Researcher: The target is the peptide methionine sulfoxide reductase MsrB: MDKLEKSLDVWRELLSDERFRICRLGGTERAFSGEYYATSVPGVYHCACCDAPLFDSDAKYDAGCGWPSYFQPVAASALTSRDDYSHGMHRIEVLCARCDAHLGHVFPDGPPPTGLRYCINSASLRLKPRDEG

The starting nanobody, numbered sequentially along its chain, is: QVQLQESGGGLVQPGGSLRLSCIASGRTSSILDMGWFRQVPGKERTFVSGIHWPFGETYYVNSVKGRFTISRDRAKNTVYLQMNSLKPEDTAVYYCAAVDMNTRKEYWGQGTQVTVSS

The two are predicted to dock like this:
């Protein structure tokens, strides 16, 4: 795994204000407002910070939540996770394994085959549409 | 669980105004964002406007900016949508929505009809 490290000052110069706030500072995009909330375009979602592939559209589903949701990443090695005790509850934060961008959270209430729901900020992603032919 | 009830819809002439209300009840302490969607028959529901519940940041789709204003009264657990300069294309069923900060799950009201016609 090629770990990518940059200072916060470098990330601030490379990212829009919103992507910086979410990906580097751990913010949350406003519900319903994200580019990929209702997107059905086939393709691969890459990390908005480092361009690593994170999720395939084949794993995207309508979870009834205000952000894009997936039942698995492209590979187990694409993400890391850590405990998040903010707001007085225990959640599991998910991060880009390559650059530690904050992506969102994972919940154990997802559909088969994994039973997992990855609830991800659109601002942490960049969709690369699949070329069908 | 959170329950949402809209009111304030009706028939209005082009250029007119309406104010929609949405009262939240139940487990409202964990609401993160609230907002309004609208749906024309035969089409998908589309986002109109939202408000970050704790601090009041508002956000809108471009087609309603300058005409619609979302606001909240936290003491009454109520979100409002002031709709000015209404156009026939604003005709739709308007739905109130809320998102829980912990689970990020959506809650929806039953909708209120807005009709703009001469």
């Amino acid at each position: 795994m090629d770990k990518l490290e940059k200072s916060l000052d470098v990330w601030r110069e490379l990212l829009s204000d919103e992507r910086f706030r979410i990906c580097r500072l751990g913010g949350t995009e406003r519900a319903f407002s994200g580019e990929y909330y209702a997107t059905s375009v086939p393709g691969v979602y890459h990390c908005a910070c480092c361009d690593a592939p994170l999720f395939d559209s084949d794993a995207k589903y309508d979870a009834g939540c205000g952000w894009p949701s997936y039942f698995q990443p492209v590979a187990a090695s694409a993400l890391t996770s850590r405990d998040d005790y903010s707001h007085g509850m225990h959640r599991i934060e998910v991060l880009c394994a390559r650059c530690d961008a904050h992506l969102g959270h994972v919940f154990p209430d997802g559909p088969p085959p994994t039973g997992l729901r990855y609830c991800i900020n659109s601002a942490s992603l960049r969709l690369k549409p699949r070329d069908e032919g | 669980q959170v329950q949402l009830q809209e009111s304030g819809g009706g028939l209005v002439q082009p250029g007119g105004s309406l104010r929609l209300s949405c009262i939240a009840s139940g487990r409202t302490s964990s609401i993160l964002d609230m907002g309004w969607f609208r749906q024309v028959p035969g089409k998908e529901r589309t986002f109109v406007s939202g408000i970050h519940w704790p601090f009041g940041e508002t956000y809108y789709v471009n087609s309603v900016k300058g005409r619609f204003t979302i606001s909240r009264d936290r003491a009454k657990n109520t979100v409002y949508l002031q709709m000015n300069s209404l156009k026939p294309e604003d005709t739709a069923v308007y739905y109130c929505a809320a998102v829980d900060m912990n689970t990020r799950k959506e809650y929806w009201g039953q909708g209120t009809q807005v009709t703009v016609s001469s």

Where do they meet?

Modeller: Mostly on target loops. The binder's CDR1 and CDR2 meet the stretch from Arg30 to Ser33, framework and CDR3 residues surround the target's Phe32, and CDR3 follows Ala63 to Trp67, near Arg91 and Arg117. All structures and binding changes here are computed, not measured.

Researcher: The first round is Tyr59Glu + Met101Tyr. In CDR2, Tyr59 lies against the target's Arg30 and Ser33 and hydrogen-bonds to Ala31's backbone, while Met101 in CDR3 grazes Arg91. What happens to binding?

Modeller: It is predicted to get much weaker, with no reliable pose. Losing the tyrosine's contacts is a plausible cause, but either substitution could be responsible.

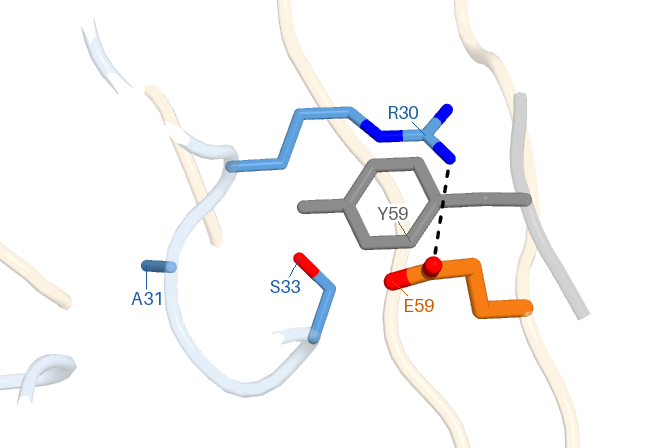
Tyr59Glu, with the old side chain gray, the new one orange, and target residues Arg30, Ala31 and Ser33 blue. In every panel, a dashed line is a polar contact in that particular model; the discussion ignores those that don't recur across predictions.

Researcher: Asp33 in CDR1 forms a salt bridge with the target's Arg30 and a hydrogen bond to Ala31's backbone. Asn102 in CDR3 touches Met89. Would Asp33Ser + Asn102Arg be an upgrade?

Modeller: No, a large predicted downgrade, and the complex becomes uncertain. Serine cannot keep the salt bridge, and arginine adds positive charge to an arginine-rich site, so both may hurt.

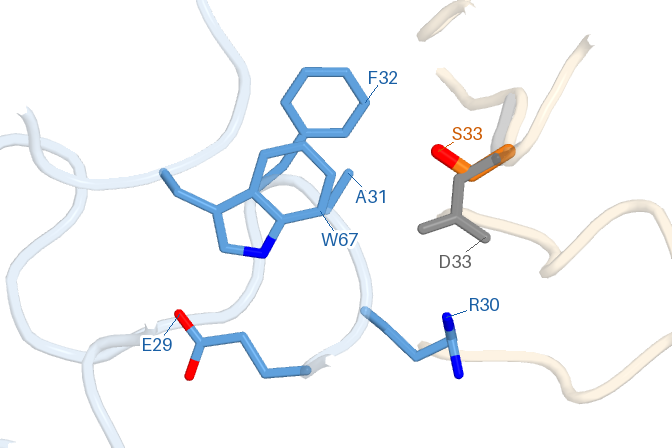
Asp33Ser beside the target's Arg30, Ala31 and Phe32.

Researcher: Leu32 in CDR1 rests on the target's Trp67. Is Leu32Tyr + Tyr59Gln going to bind worse?

Modeller: Yes, worse in the prediction. Tyr32 keeps Trp67, reaches Arg30 and hydrogen-bonds to Thr28's backbone. Gln59 touches Arg30 and bonds to Ser33, but the bond to Ala31 is gone, which may outweigh the additions.

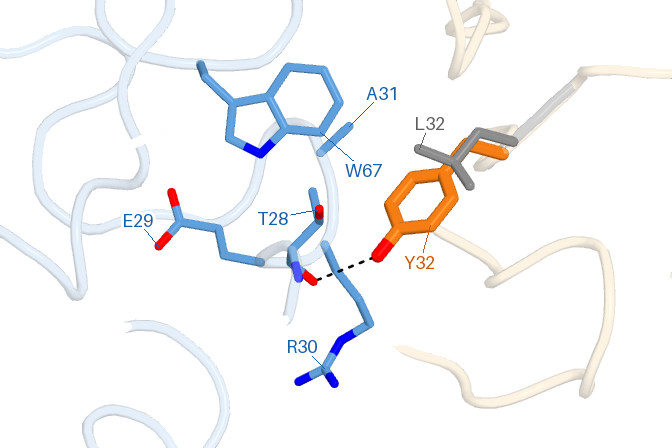
Leu32Tyr near the target's Thr28, Arg30 and Trp67.

Researcher: Any benefit from Leu32Ser + Tyr59Phe, at those same positions facing Trp67 and the Arg30 loop?

Modeller: None. It is a major predicted liability, leaving no trustworthy pose. Serine offers Trp67 little surface, and phenylalanine lacks the hydrogen-bonding hydroxyl. Their effects can't be separated.

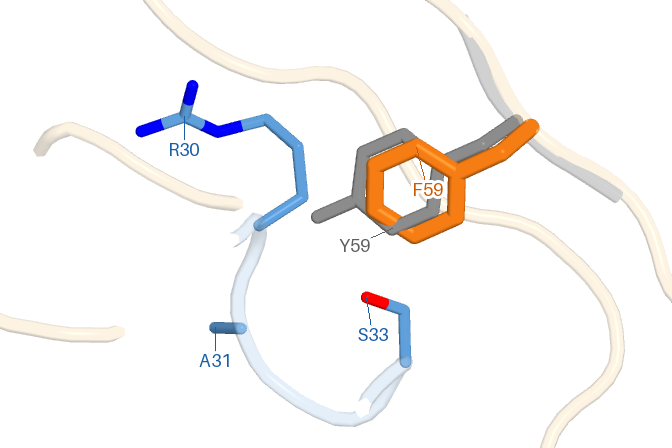
Tyr59Phe beside the target's Arg30, Ala31 and Ser33.

Researcher: Arg104 in CDR3 pairs backbones with the target's Gly66, touches Trp67 and Cys119, and sits near the like-charged Arg91. What happens with Tyr59Phe + Arg104Lys?

Modeller: Predicted binding gets much weaker, without a convincing placement. Lysine retains the positive charge, and both variants containing Phe59 fare badly, which casts suspicion on the missing hydroxyl without proving it matters.

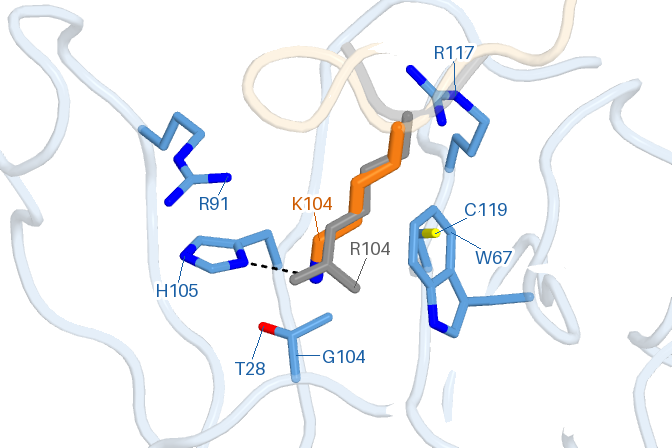
Arg104Lys near the target's Trp67, Arg91 and Cys119.

Researcher: Glu106 in CDR3 hydrogen-bonds to the target's Tyr37, pairs backbones with Gly64, and touches Phe32, Cys65 and Gly66. Suppose someone swaps in Glu106Pro. An upgrade?

Modeller: No, a steep predicted downgrade, with no dependable pose. Proline has neither a carboxylate nor a backbone NH, so it probably disrupts both hydrogen bonds.

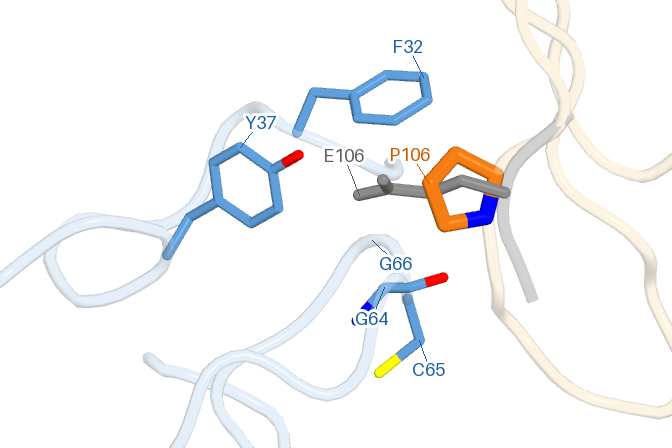
Glu106Pro beside the target's Phe32, Tyr37 and Gly64.

Researcher: Back at Arg104, by the target's Trp67 and Arg91, is Arg104Tyr going to bind worse?

Modeller: No, it is predicted to bind better, and becomes the baseline. Tyr104 keeps the Gly66 backbone bond, nestles among the target's Trp67, His105, Phe107 and Cys119, and hydrogen-bonds to Arg91 and His105. Relief of charge repulsion may help, as may the new contacts.

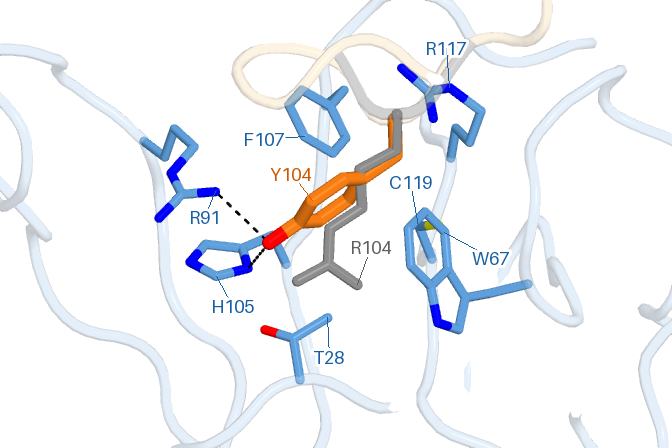
Arg104Tyr among the target's Trp67, Arg91, His105 and Phe107.

Researcher: Any benefit from Thr58Pro + Tyr104Gly? Thr58 in CDR2 has no lasting target contact, and Tyr104 has all those you just described.

Modeller: Yes, a predicted benefit, and both join the baseline. Gly104 retains only the Gly66 backbone bond, Pro58 stays clear of the target, and the binder's Glu57 loses contact with Arg30. The contacts don't explain the gain. Backbone shape might, but neither substitution can take the credit alone.

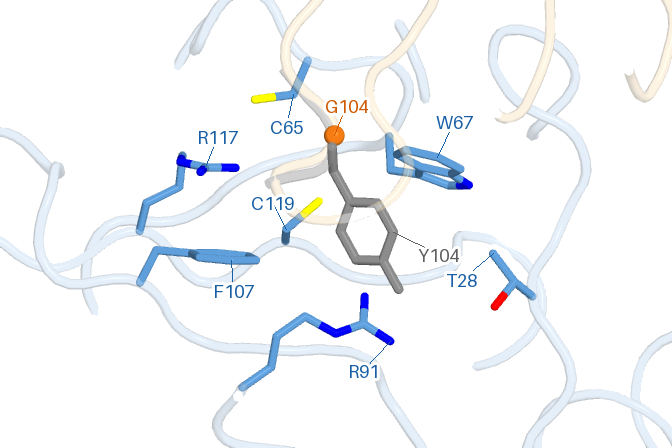
Tyr104Gly near the target's Trp67, Arg91 and Phe107.

Researcher: Asp33 and Tyr59 both hold the target's Arg30 and Ala31. What happens if we go with Asp33Trp + Tyr59Ile?

Modeller: Modelled binding gets much weaker, and no pose is credible. Two hydrophobic side chains replace the polar groups gripping that loop, which likely undoes the grip.

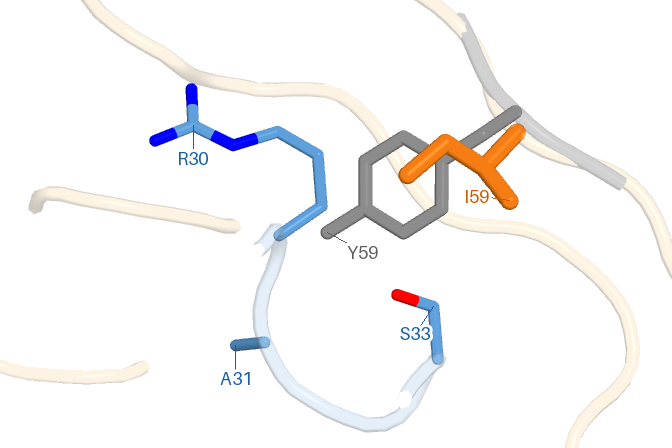
Tyr59Ile beside the target's Arg30, Ala31 and Ser33.

Researcher: The binder's Gly104 makes just its backbone bond to Gly66. Would Gly104Asp be an upgrade?

Modeller: No, a predicted downgrade. Asp104 keeps that bond and adds contact with the target's Trp67, Phe107 and Cys119, but forms no salt bridge with Arg91. An unpaired charge among those nonpolar groups may be costly, or glycine's flexibility may be missed.

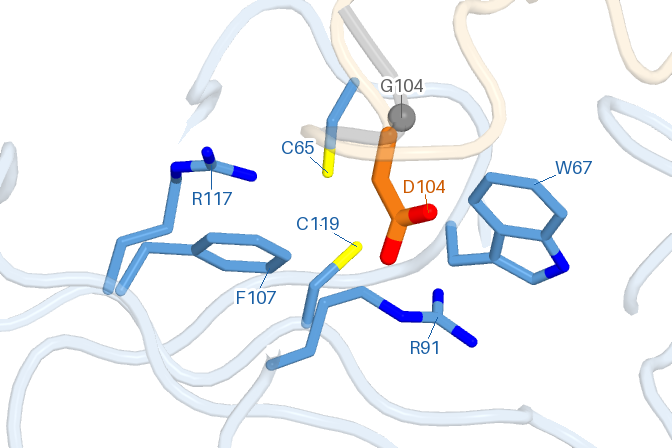
Gly104Asp near the target's Trp67, Arg91, Phe107 and Cys119.

Researcher: His52 in CDR2 touches and hydrogen-bonds to the target's Arg30, and Thr103 in CDR3 bonds to Arg117 through its backbone. Is His52Glu + Thr103Tyr going to bind worse?

Modeller: Yes, far worse by prediction. Yet Glu52 forms a salt bridge with Arg30, and Tyr103 keeps the Arg117 bond while reaching Phe107. Those contacts look favorable and leave the drop unexplained.

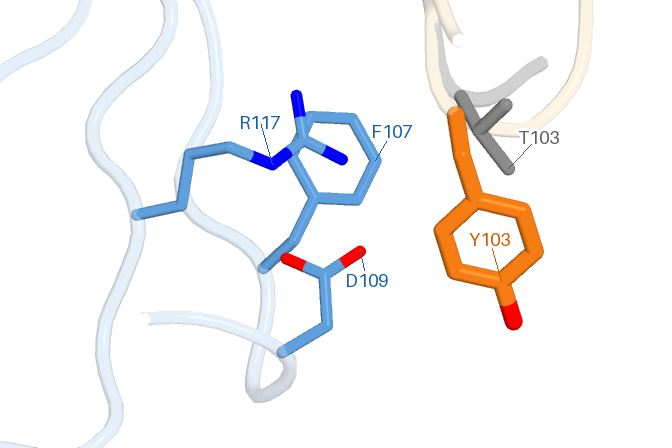
Thr103Tyr near the target's Phe107, Asp109 and Arg117.

Researcher: Leu32 still leans on the target's Trp67. Any benefit from Leu32Val?

Modeller: None, it is a predicted liability. Valine only brushes Trp67, suggesting that leucine's extra reach is useful.

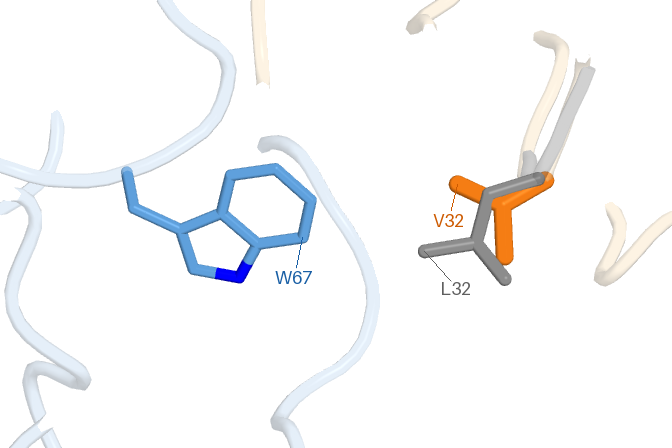
Leu32Val beside the target's Trp67.

Researcher: What happens with Tyr59Leu alone, where the tyrosine meets the target's Arg30, Ala31 and Ser33?

Modeller: Predicted binding gets much weaker, and the pose is no longer reliable. This isolates position 59. Together with the other replacements, it suggests that both the ring and its hydroxyl matter.

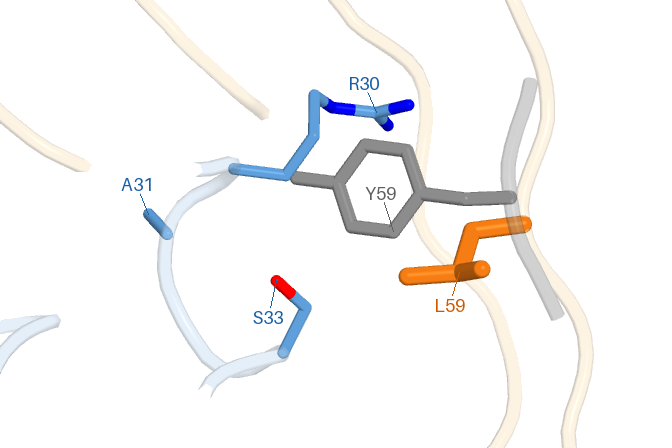
Tyr59Leu beside the target's Arg30, Ala31 and Ser33.

Researcher: Suppose someone swaps in Asp33Tyr alone, at the salt bridge to the target's Arg30. An upgrade?

Modeller: No, a severe predicted downgrade, with the binder's placement uncertain. The site apparently needs a compact acid that can reach both Arg30 and Ala31's backbone.

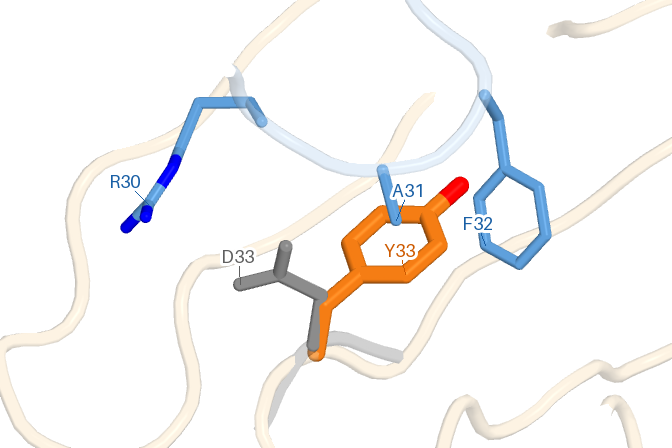
Asp33Tyr beside the target's Arg30, Ala31 and Phe32.

Researcher: Neither Met34 in CDR1 nor Phe55 in CDR2 keeps steady contact with the target. Is Met34Val + Phe55Ser going to bind worse?

Modeller: No, better in the model, and both enter the baseline. Val34 just grazes the target's Phe32, Ser55 makes no lasting contact, and the binder's Asp33 now also packs against Arg30. The effect may be indirect, through loop positioning, and could come from either substitution.

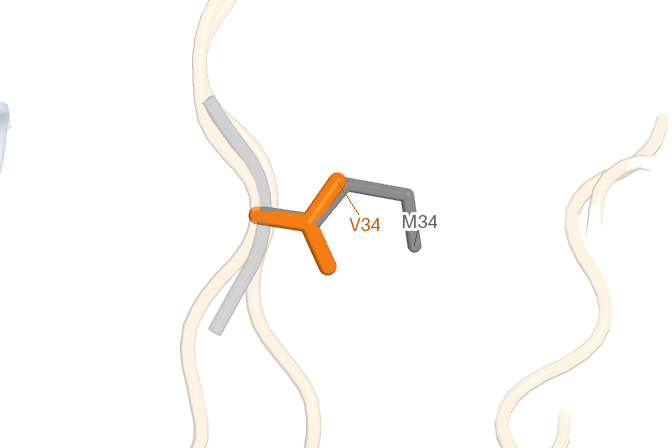
Met34Val, with no target residue close enough to be drawn.

Researcher: Any benefit from Asp33Asn + Glu106Asp? Asp33 holds the target's Arg30 and Ala31, and Glu106 bonds to Tyr37 and Gly64.

Modeller: None. The predicted loss is large, with no convincing pose. Asparagine drops the charge at 33, and aspartate shortens the reach toward Tyr37. Either could be enough.

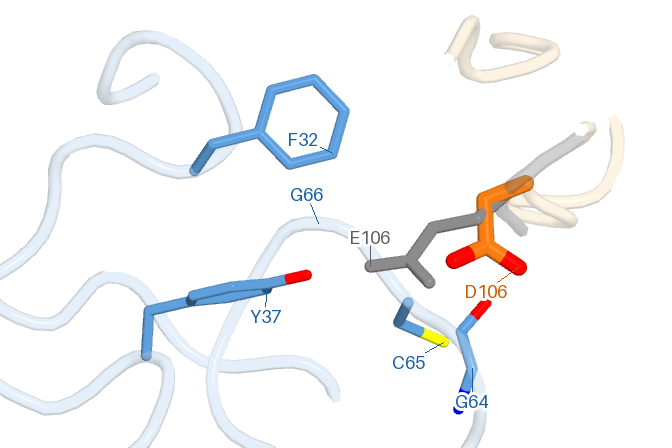
Glu106Asp beside the target's Phe32, Tyr37 and Gly64.

Researcher: Which design comes out best overall?

Modeller: The one carrying Met34Val + Phe55Ser + Thr58Pro + Arg104Gly. It has a confidently modelled interface and is predicted to bind far better than the start. Its sequence is: QVQLQESGGGLVQPGGSLRLSCIASGRTSSILDVGWFRQVPGKERTFVSGIHWPSGEPYYVNSVKGRFTISRDRAKNTVYLQMNSLKPEDTAVYYCAAVDMNTGKEYWGQGTQVTVSS

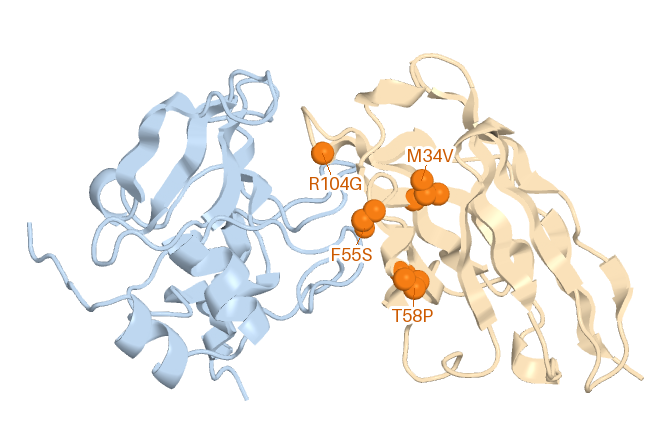
The final complex, with the target pale blue, the binder pale orange, and side chains that differ from the start as orange spheres.

Researcher: So what does this target want from a binder?

Modeller: The predictions favor keeping the grip on its Arg30 loop, with aspartate at binder position 33 and tyrosine at 59, supported by His52. They favor leucine at 32 against the target's Trp67, and glutamate at 106 for Tyr37 and Gly64. The binder's Phe37, Phe47, Ala97 and Val99 give the target's Phe32 a nonpolar seat, though none is varied here.

CDR3 also holds on through backbone bonds, from 103 to Arg117 and from 104 to Gly66. Position 104 does best uncharged, as tyrosine or, in the design carrying Pro58, glycine. Positions at the margins, such as 34, 55 and 58, appear to have room for change.

The predictions argue against replacing Asp33, Tyr59 or Glu106, shortening Leu32, or putting a charge at 104. Extra contacts, even a new salt bridge, do not by themselves mean better predicted binding.